Researcher: What surface does this minibinder cover?

Modeller: A helical face of an LTXXQ motif family protein from Chitinophaga, where hydrophobic side chains lie among many lysines and arginines and some acidic residues.

Researcher: The target sequence is MNRKTTALIITAFFLFIGSSFAQDSKKEQGAKALTDTMKTQLSLNDDQYKQVYDINLDFISKVASVKQDGDSKMAKFKKLKSIDGDRDAALKKVLTDDQFKDFQAYKQENRKEMKARFRKQ

The 63-residue starting binder is SIEEAIEYLKDIIELIIDIVEDLEEEGDEEDFEDLYEELLFNGNYGQIAIVLMRLEEEEKKEQ

Predicted complex (target, then binder):
């Protein structure tokens, strides 16, 4: 008699839990992907990894909020430039001078790779 | 998961491309190549694009 009611309650509970975490998980996975790349490139220790992860999470959260605001496209462009500079400033405080130099060198390599890929190579 | 990272980072890159393309159409700024250079190719958003491309390549290998 109550098997169908019990199954319905369990199913609803399971669906409710799953839907609550989906959006936060995507943001966290994005920040993790960026931070894992930097860990390999810069040889981050565990304490640096945690701090860089927090910086990256804040970075992509701020960028996502630009999408939702009602500002003009030029205003959004300028906000994205400001957010870019803020990330560099925060990373400079966490990375050693040698690591920050390497980070900047990797940005130049990324620039070259992007230009090559964007031209359909 | 890798799919979740791809989805979120792709949304960011699409926003950047949309902004650059709209500004190019308005003609208020330099050519689209300079706007792409200024925002996407140079700096931190280029890193997001590279990470996204590598994640997409990894997803293909899992298939």
């Amino acid at each position: 008699m109550n098997r169908k009611t019990t199954a319905l309650i369990i199913t609803a509970f399971f669906l409710f839990i799953g839907s609550s975490f989906a959006q936060d998980s995507k943001k966290e996975q994005g920040a993790k992907a960026l931070t894992d790349t930097m860990k390999t490139q810069l040889s981050l220790n565990d304490d640096q990894y945690k701090q860089v992860y927090d910086i990256n999470l804040d970075f992509i959260s701020k960028v996502a909020s630009v999408k939702q605001d009602g500002d003009s496209k030029m205003a959004k462009f300028k906000k994205l430039k400001s957010i870019d500079g803020d990330r560099d400033a925060a990373l400079k405080k966490v990375l050693t001078d040698d690591q920050f130099k390497d980070f900047q060198a990797y940005k130049q390599e990324n620039r070259k790779e992007m230009k090559a890929r964007f031209r359909k190579q | 998961s890798i799919e979740e990272a791809i989805e979120y980072l792709k949304d960011i890159i699409e926003l950047i491309i949309d902004i650059v393309e709209d500004l190019e159409e308005e003609g208020d700024e330099e050519d689209f190549e300079d706007l792409y250079e200024e925002l996407l190719f140079n700096g931190n958003y280029g890193q997001i694009a590279i990470v996204l491309m590598r994640l997409e390549e990894e997803e293909k290998k899992e298939q």

Modeller: All structures and binding outcomes here come from computation, not measurement. Each step is compared with the reference, the best design so far.

Researcher: Does the variant with Gly46 to Ser, Ile48 to Val and Ile50 to Met outperform the start?

Modeller: Yes, it is predicted to, and it becomes the reference. In binder helix 3, Val48 still rests against target Leu34 and Phe59, Met50 keeps target Asn110, Glu113 and Met114, and Ser46 only grazes the surface. Binder Gln47 gains contact with target Met38. The helix may fit more snugly, but no single substitution can take the credit.

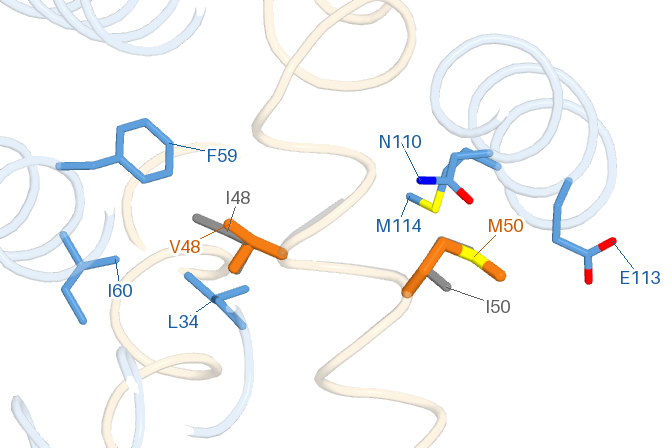
Ile50 to Met and Ile48 to Val, old side chains gray and new orange, with target Leu34, Phe59 and Met114 in blue. Only one of the repeated predictions is pictured each time, with dashes for its possible hydrogen bonds; a bond that most other predictions lack is treated as absent in the text.

Researcher: Would Ala5 to Lys, Glu38 to Gln and Leu40 to Phe outcompete the reference?

Modeller: No, that variant is predicted to lose badly. In helix 1, Lys5 sits near the like-charged target Lys32. In helix 2, Gln38 trades a salt bridge to target Lys81 for a hydrogen bond, and Phe40 loses leucine's contacts with target Met114 and Phe118. Any of these could contribute.

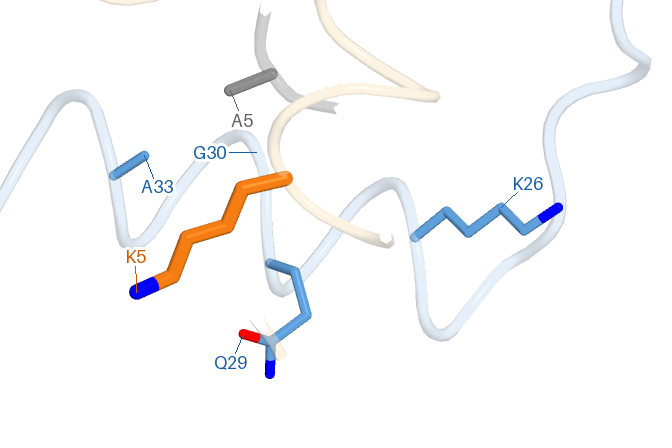
Ala5 to Lys, with target Gln29 and Ala33.

Researcher: Should I expect Asn44 to Gly to boost binding?

Modeller: No, expect no real change. Early in helix 3, Asn44 hydrogen-bonds to target Asp84, Arg87 and Asp88, while glycine keeps only a backbone bond to Asp84. The contacts don't explain why this loss is tolerated.

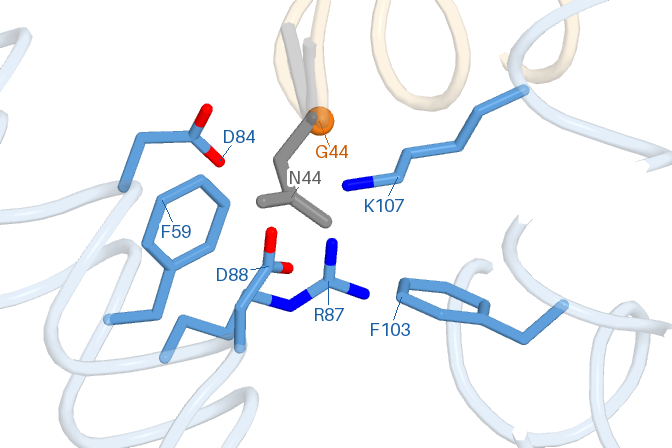
Asn44 to Gly, with target Asp84, Arg87 and Asp88.

Researcher: How do Ala5 to Gln, Asn42 to Gln and Met50 to Tyr alter the interaction?

Modeller: The predicted interaction is diminished. Gln5 adds target Ala33, but loop residue Gln42 loosens from target Arg111. Binder Tyr50 and Leu40 both lose target Met114, a plausible cost, though the substitutions aren't separated.

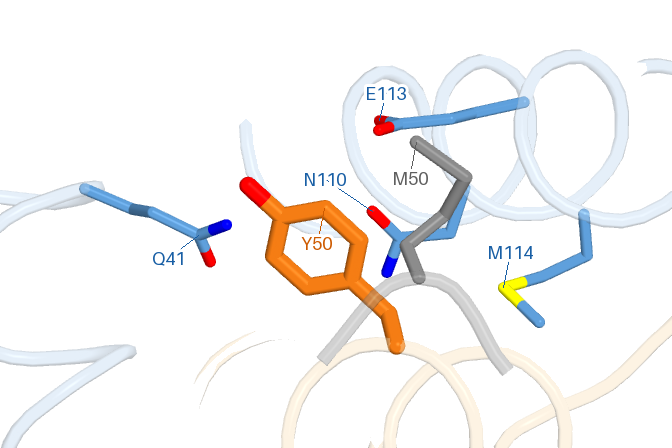
Met50 to Tyr, with target Asn110, Glu113 and Met114.

Researcher: Does the Phe41 to Tyr variant bind more tightly?

Modeller: No, modelled binding is essentially unchanged. Either ring reaches from helix 2 to target Met114, Lys115 and Phe118, so the hydroxyl seems to add little.

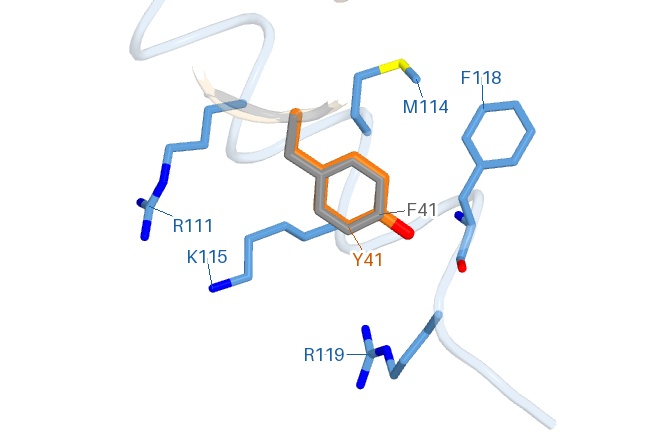
Phe41 to Tyr, with target Met114, Lys115 and Phe118.

Researcher: Would Leu23 to Val, Phe41 to Tyr and Asn42 to Lys make the binder better?

Modeller: Probably not; the prediction looks unchanged. The shorter Val23 in helix 1 loses target Phe77 but keeps Lys73 and Met74. Tyr41 preserves the ring's contacts, and Lys42 only brushes target Arg111. The remaining packing apparently suffices.

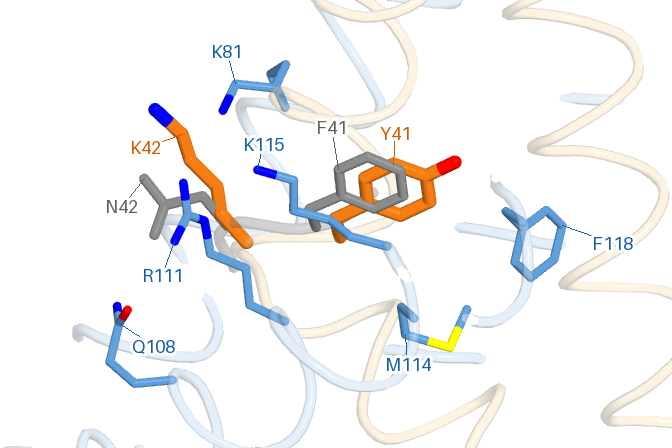
Phe41 to Tyr and Asn42 to Lys, with target Arg111, Met114 and Phe118.

Researcher: Does Glu37 to Ile outperform the reference?

Modeller: No, it is predicted to underperform. Glu37 in helix 2 forms salt bridges with target Arg111 and Lys115. Isoleucine has no charge to offer this basic patch, which probably explains the decline.

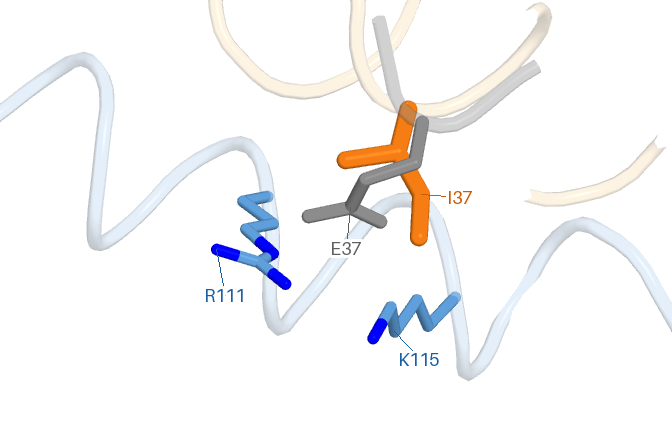
Glu37 to Ile, with target Arg111 and Lys115.

Researcher: Would the Leu9 to Arg variant win a competition for the target?

Modeller: No, it is expected to lose by a wide margin. Leu9 in helix 1 lies against target Gly30, where the lack of a side chain allows close approach. Arginine finds no lasting contact, and binder Ile12 loses target Ile60. A long, charged residue probably disrupts this close fit.

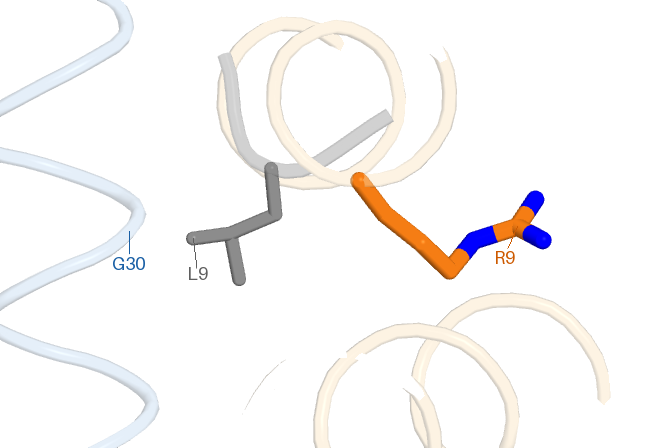
Leu9 to Arg, with target Gly30.

Researcher: Should I expect a boost from Leu23 to Tyr, Glu37 to Leu and Ser46 to Glu?

Modeller: No, expect a steep decline. Tyr23 keeps only target Met74, and Leu37 forfeits the salt bridges. Glu46 settles against target Asn110, Arg111 and Met114, while binder Phe41 loses target Met114, Lys115 and Phe118. The blame can't be apportioned.

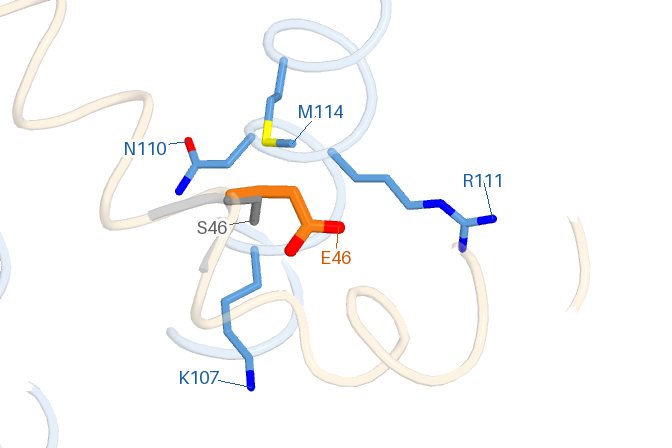
Ser46 to Glu, with target Asn110, Arg111 and Met114.

Researcher: How does Glu4 to Ile alter the interaction?

Modeller: It leaves the computed interaction about the same. Near the start of helix 1, isoleucine drops a hydrogen bond to target Ser25 but still meets Lys26 and Gln29, suggesting that the bond matters little.

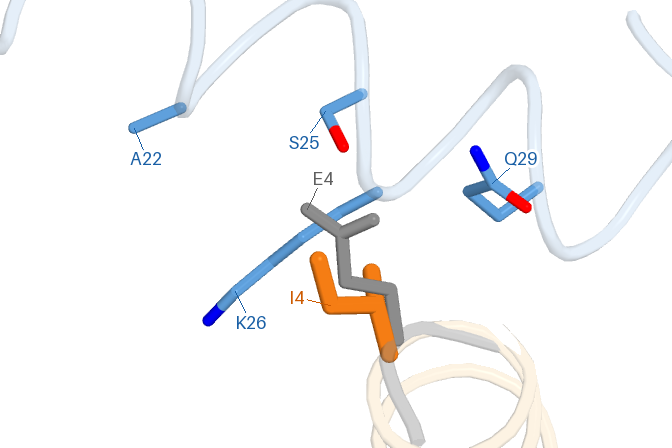
Glu4 to Ile, with target Ser25, Lys26 and Gln29.

Researcher: Does Gln47 to Arg tighten binding?

Modeller: No, predicted binding is weaker. Gln47 in helix 3 touches target Met38 and hydrogen-bonds to target Arg87. Arginine instead reaches target Gln41 and Phe103, perhaps because it is too long or too positive for the original spot.

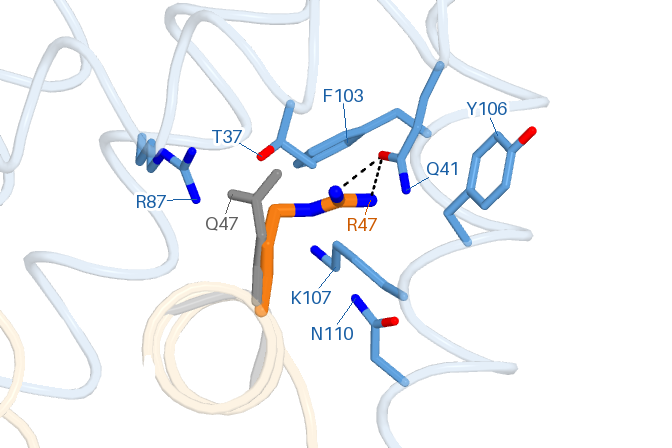
Gln47 to Arg, with target Gln41, Arg87 and Phe103.

Researcher: Would Glu33 to His improve the binder?

Modeller: Probably not; it looks unchanged in the prediction. Neither residue at this loop position engages the target consistently.

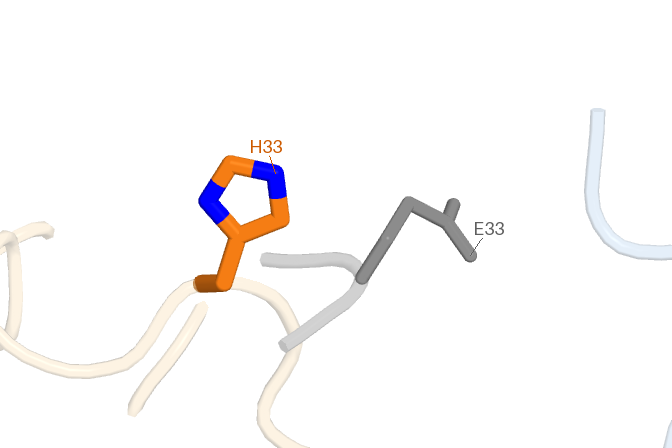
Glu33 to His, with the old binder laid onto the new pose and no target residue near enough to draw.

Researcher: Does the variant with Glu37 to Leu, Glu38 to Lys and Leu39 to Trp outperform the reference?

Modeller: No, it is predicted to fall far short. These helix 2 positions all disengage, giving up salt bridges to target Arg111, Lys115 and Lys81 and packing against target Phe77 and Leu80. Lost acids, added positive charge and tryptophan's bulk could each be responsible.

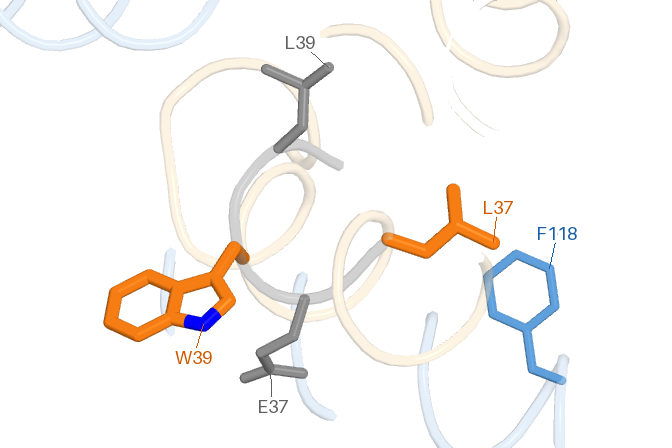
Glu37 to Leu and Leu39 to Trp, with target Phe118 and the old binder laid onto the new pose.

Researcher: Would Leu9 to Gln, Leu23 to Gln and Asn42 to Asp outcompete the reference?

Modeller: No, a heavy loss is predicted. Gln9 swaps packing against target Gly30 for a hydrogen bond to its backbone. Gln23 leaves target Lys73 and Phe77 and scarcely reaches Met74. Asp42 gains a salt bridge to target Arg111, but that apparently cannot make up for the lost hydrophobic contact.

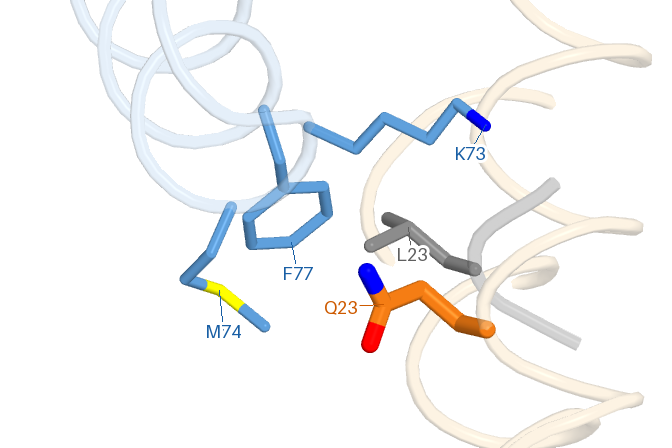
Leu23 to Gln, with target Lys73, Met74 and Phe77.

Researcher: Should I expect Tyr8 to Glu to boost binding?

Modeller: Yes, a boost is predicted, and this becomes the reference. In helix 1, Glu8 loses tyrosine's hydrogen bond to the backbone of target Ile60, but still lies against target Lys26, Lys27 and Ile60 and adds Gly30. Negative charge may suit those lysines, although Glu8 shows no salt bridge. Elsewhere, binder Phe32 gains target Met74.

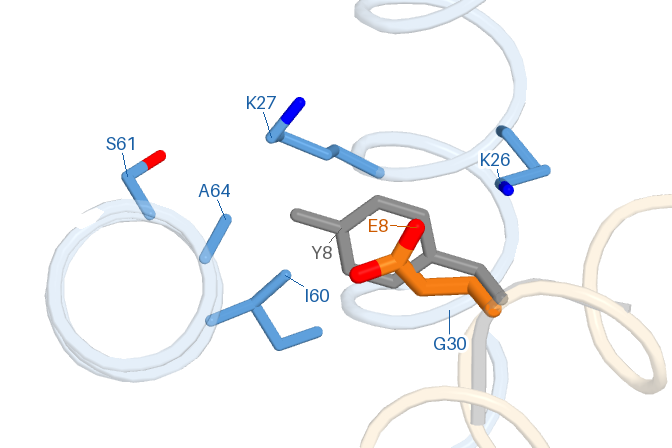
Tyr8 to Glu, with target Lys26, Lys27, Gly30 and Ile60.

Researcher: How do Ile19 to Val, Tyr36 to Lys and Asn44 to Gly alter the interaction?

Modeller: The modelled interaction is diminished. Val19 in helix 1 keeps target Lys73, Lys76 and Phe77, and Lys36 in helix 2 merely skims target Phe118. Gly44 again sheds most of the hydrogen bonding around target Asp84, but that alone is neutral in the earlier reference, so the cause is unclear.

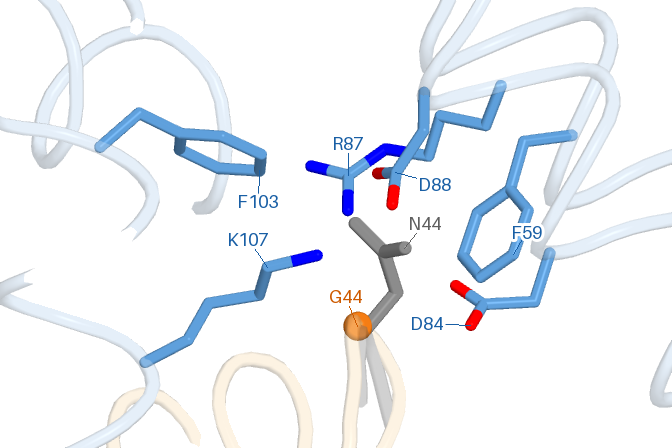
Asn44 to Gly, with target Asp84, Arg87 and Asp88.

Researcher: Does the Leu15 to Gln variant bind more tightly?

Modeller: No, predicted binding is essentially unchanged. Gln15 in helix 1 stays against target Lys67 and adds hydrogen bonds to the target backbone at Val63 and Lys67. These may only repay the cost of taking an amide out of water.

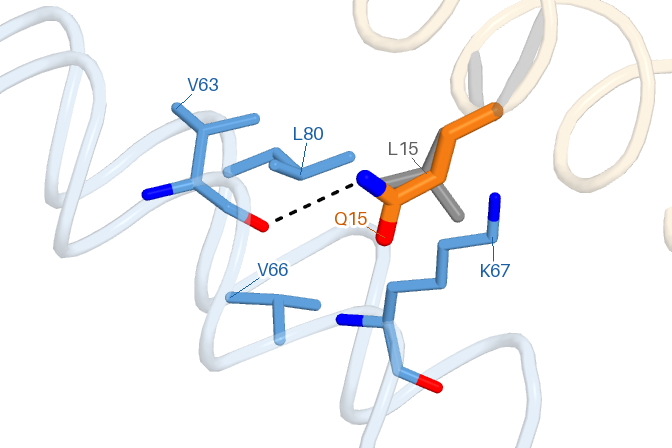
Leu15 to Gln, with target Val63 and Lys67.

Researcher: Would Leu23 to Val, Tyr36 to Lys and Tyr45 to Phe make the binder better?

Modeller: Probably not; the prediction looks far worse. Phe45 in helix 3 keeps target Phe59 and Val63 but loses Leu80 and Asp84, including the hydrogen bond to Leu80's backbone. Val23 loses target Phe77, and position 36 remains out of contact. Since Val23 is tolerated in another combination, the missing hydroxyl is a suspect, but Lys36 appears only in losing variants and can't be cleared.

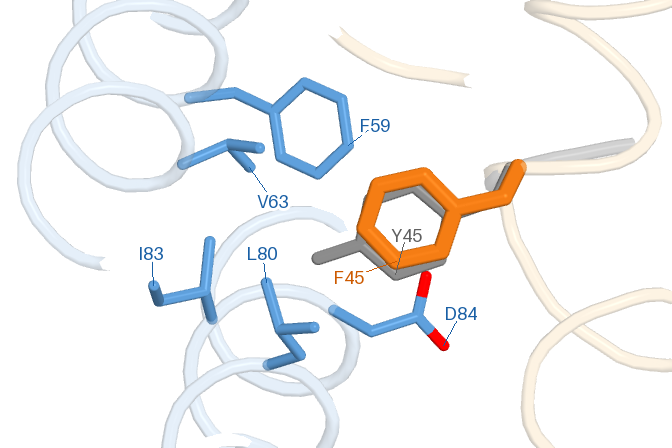
Tyr45 to Phe, with target Phe59, Val63, Leu80 and Asp84.

Researcher: Which design is best overall?

Modeller: The one carrying Tyr8 to Glu, Gly46 to Ser, Ile48 to Val and Ile50 to Met. It is predicted to bind better than the start, with a confidently modelled interface.

Its sequence is SIEEAIEELKDIIELIIDIVEDLEEEGDEEDFEDLYEELLFNGNYSQVAMVLMRLEEEEKKEQ

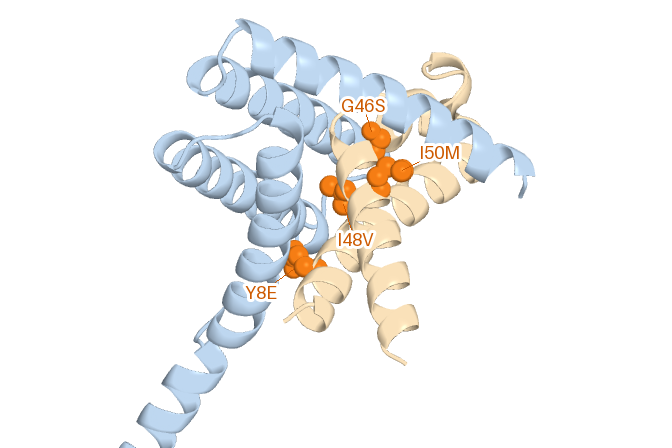
The final complex, target pale blue and binder pale orange, with side chains that differ from the start as orange spheres.

Researcher: What does this target want from a binder?

Modeller: The predictions favor hydrophobic packing bordered by acids. Binder Leu9 fits against target Gly30, binder Leu23 and Leu39 cover target Phe77, and binder Val48 meets target Leu34 and Phe59. Binder Leu40, Met50 and a Phe or Tyr at 41 gather around target Met114. Glutamates at binder positions 8, 37 and 38 face basic residues, while binder Tyr45 and Gln47 hydrogen-bond to target Leu80 and Arg87, respectively.

The evidence is clearest at binder positions 8, 9, 37 and 47, where single substitutions shift the outcome. The predictions disfavor arginine at 9 or 47 and a hydrophobic residue at 37. Less certainly, since they come in combinations, they disfavor glutamine at 9 or 23, phenylalanine at 45 and bulky rings at 23, 39, 40 or 50.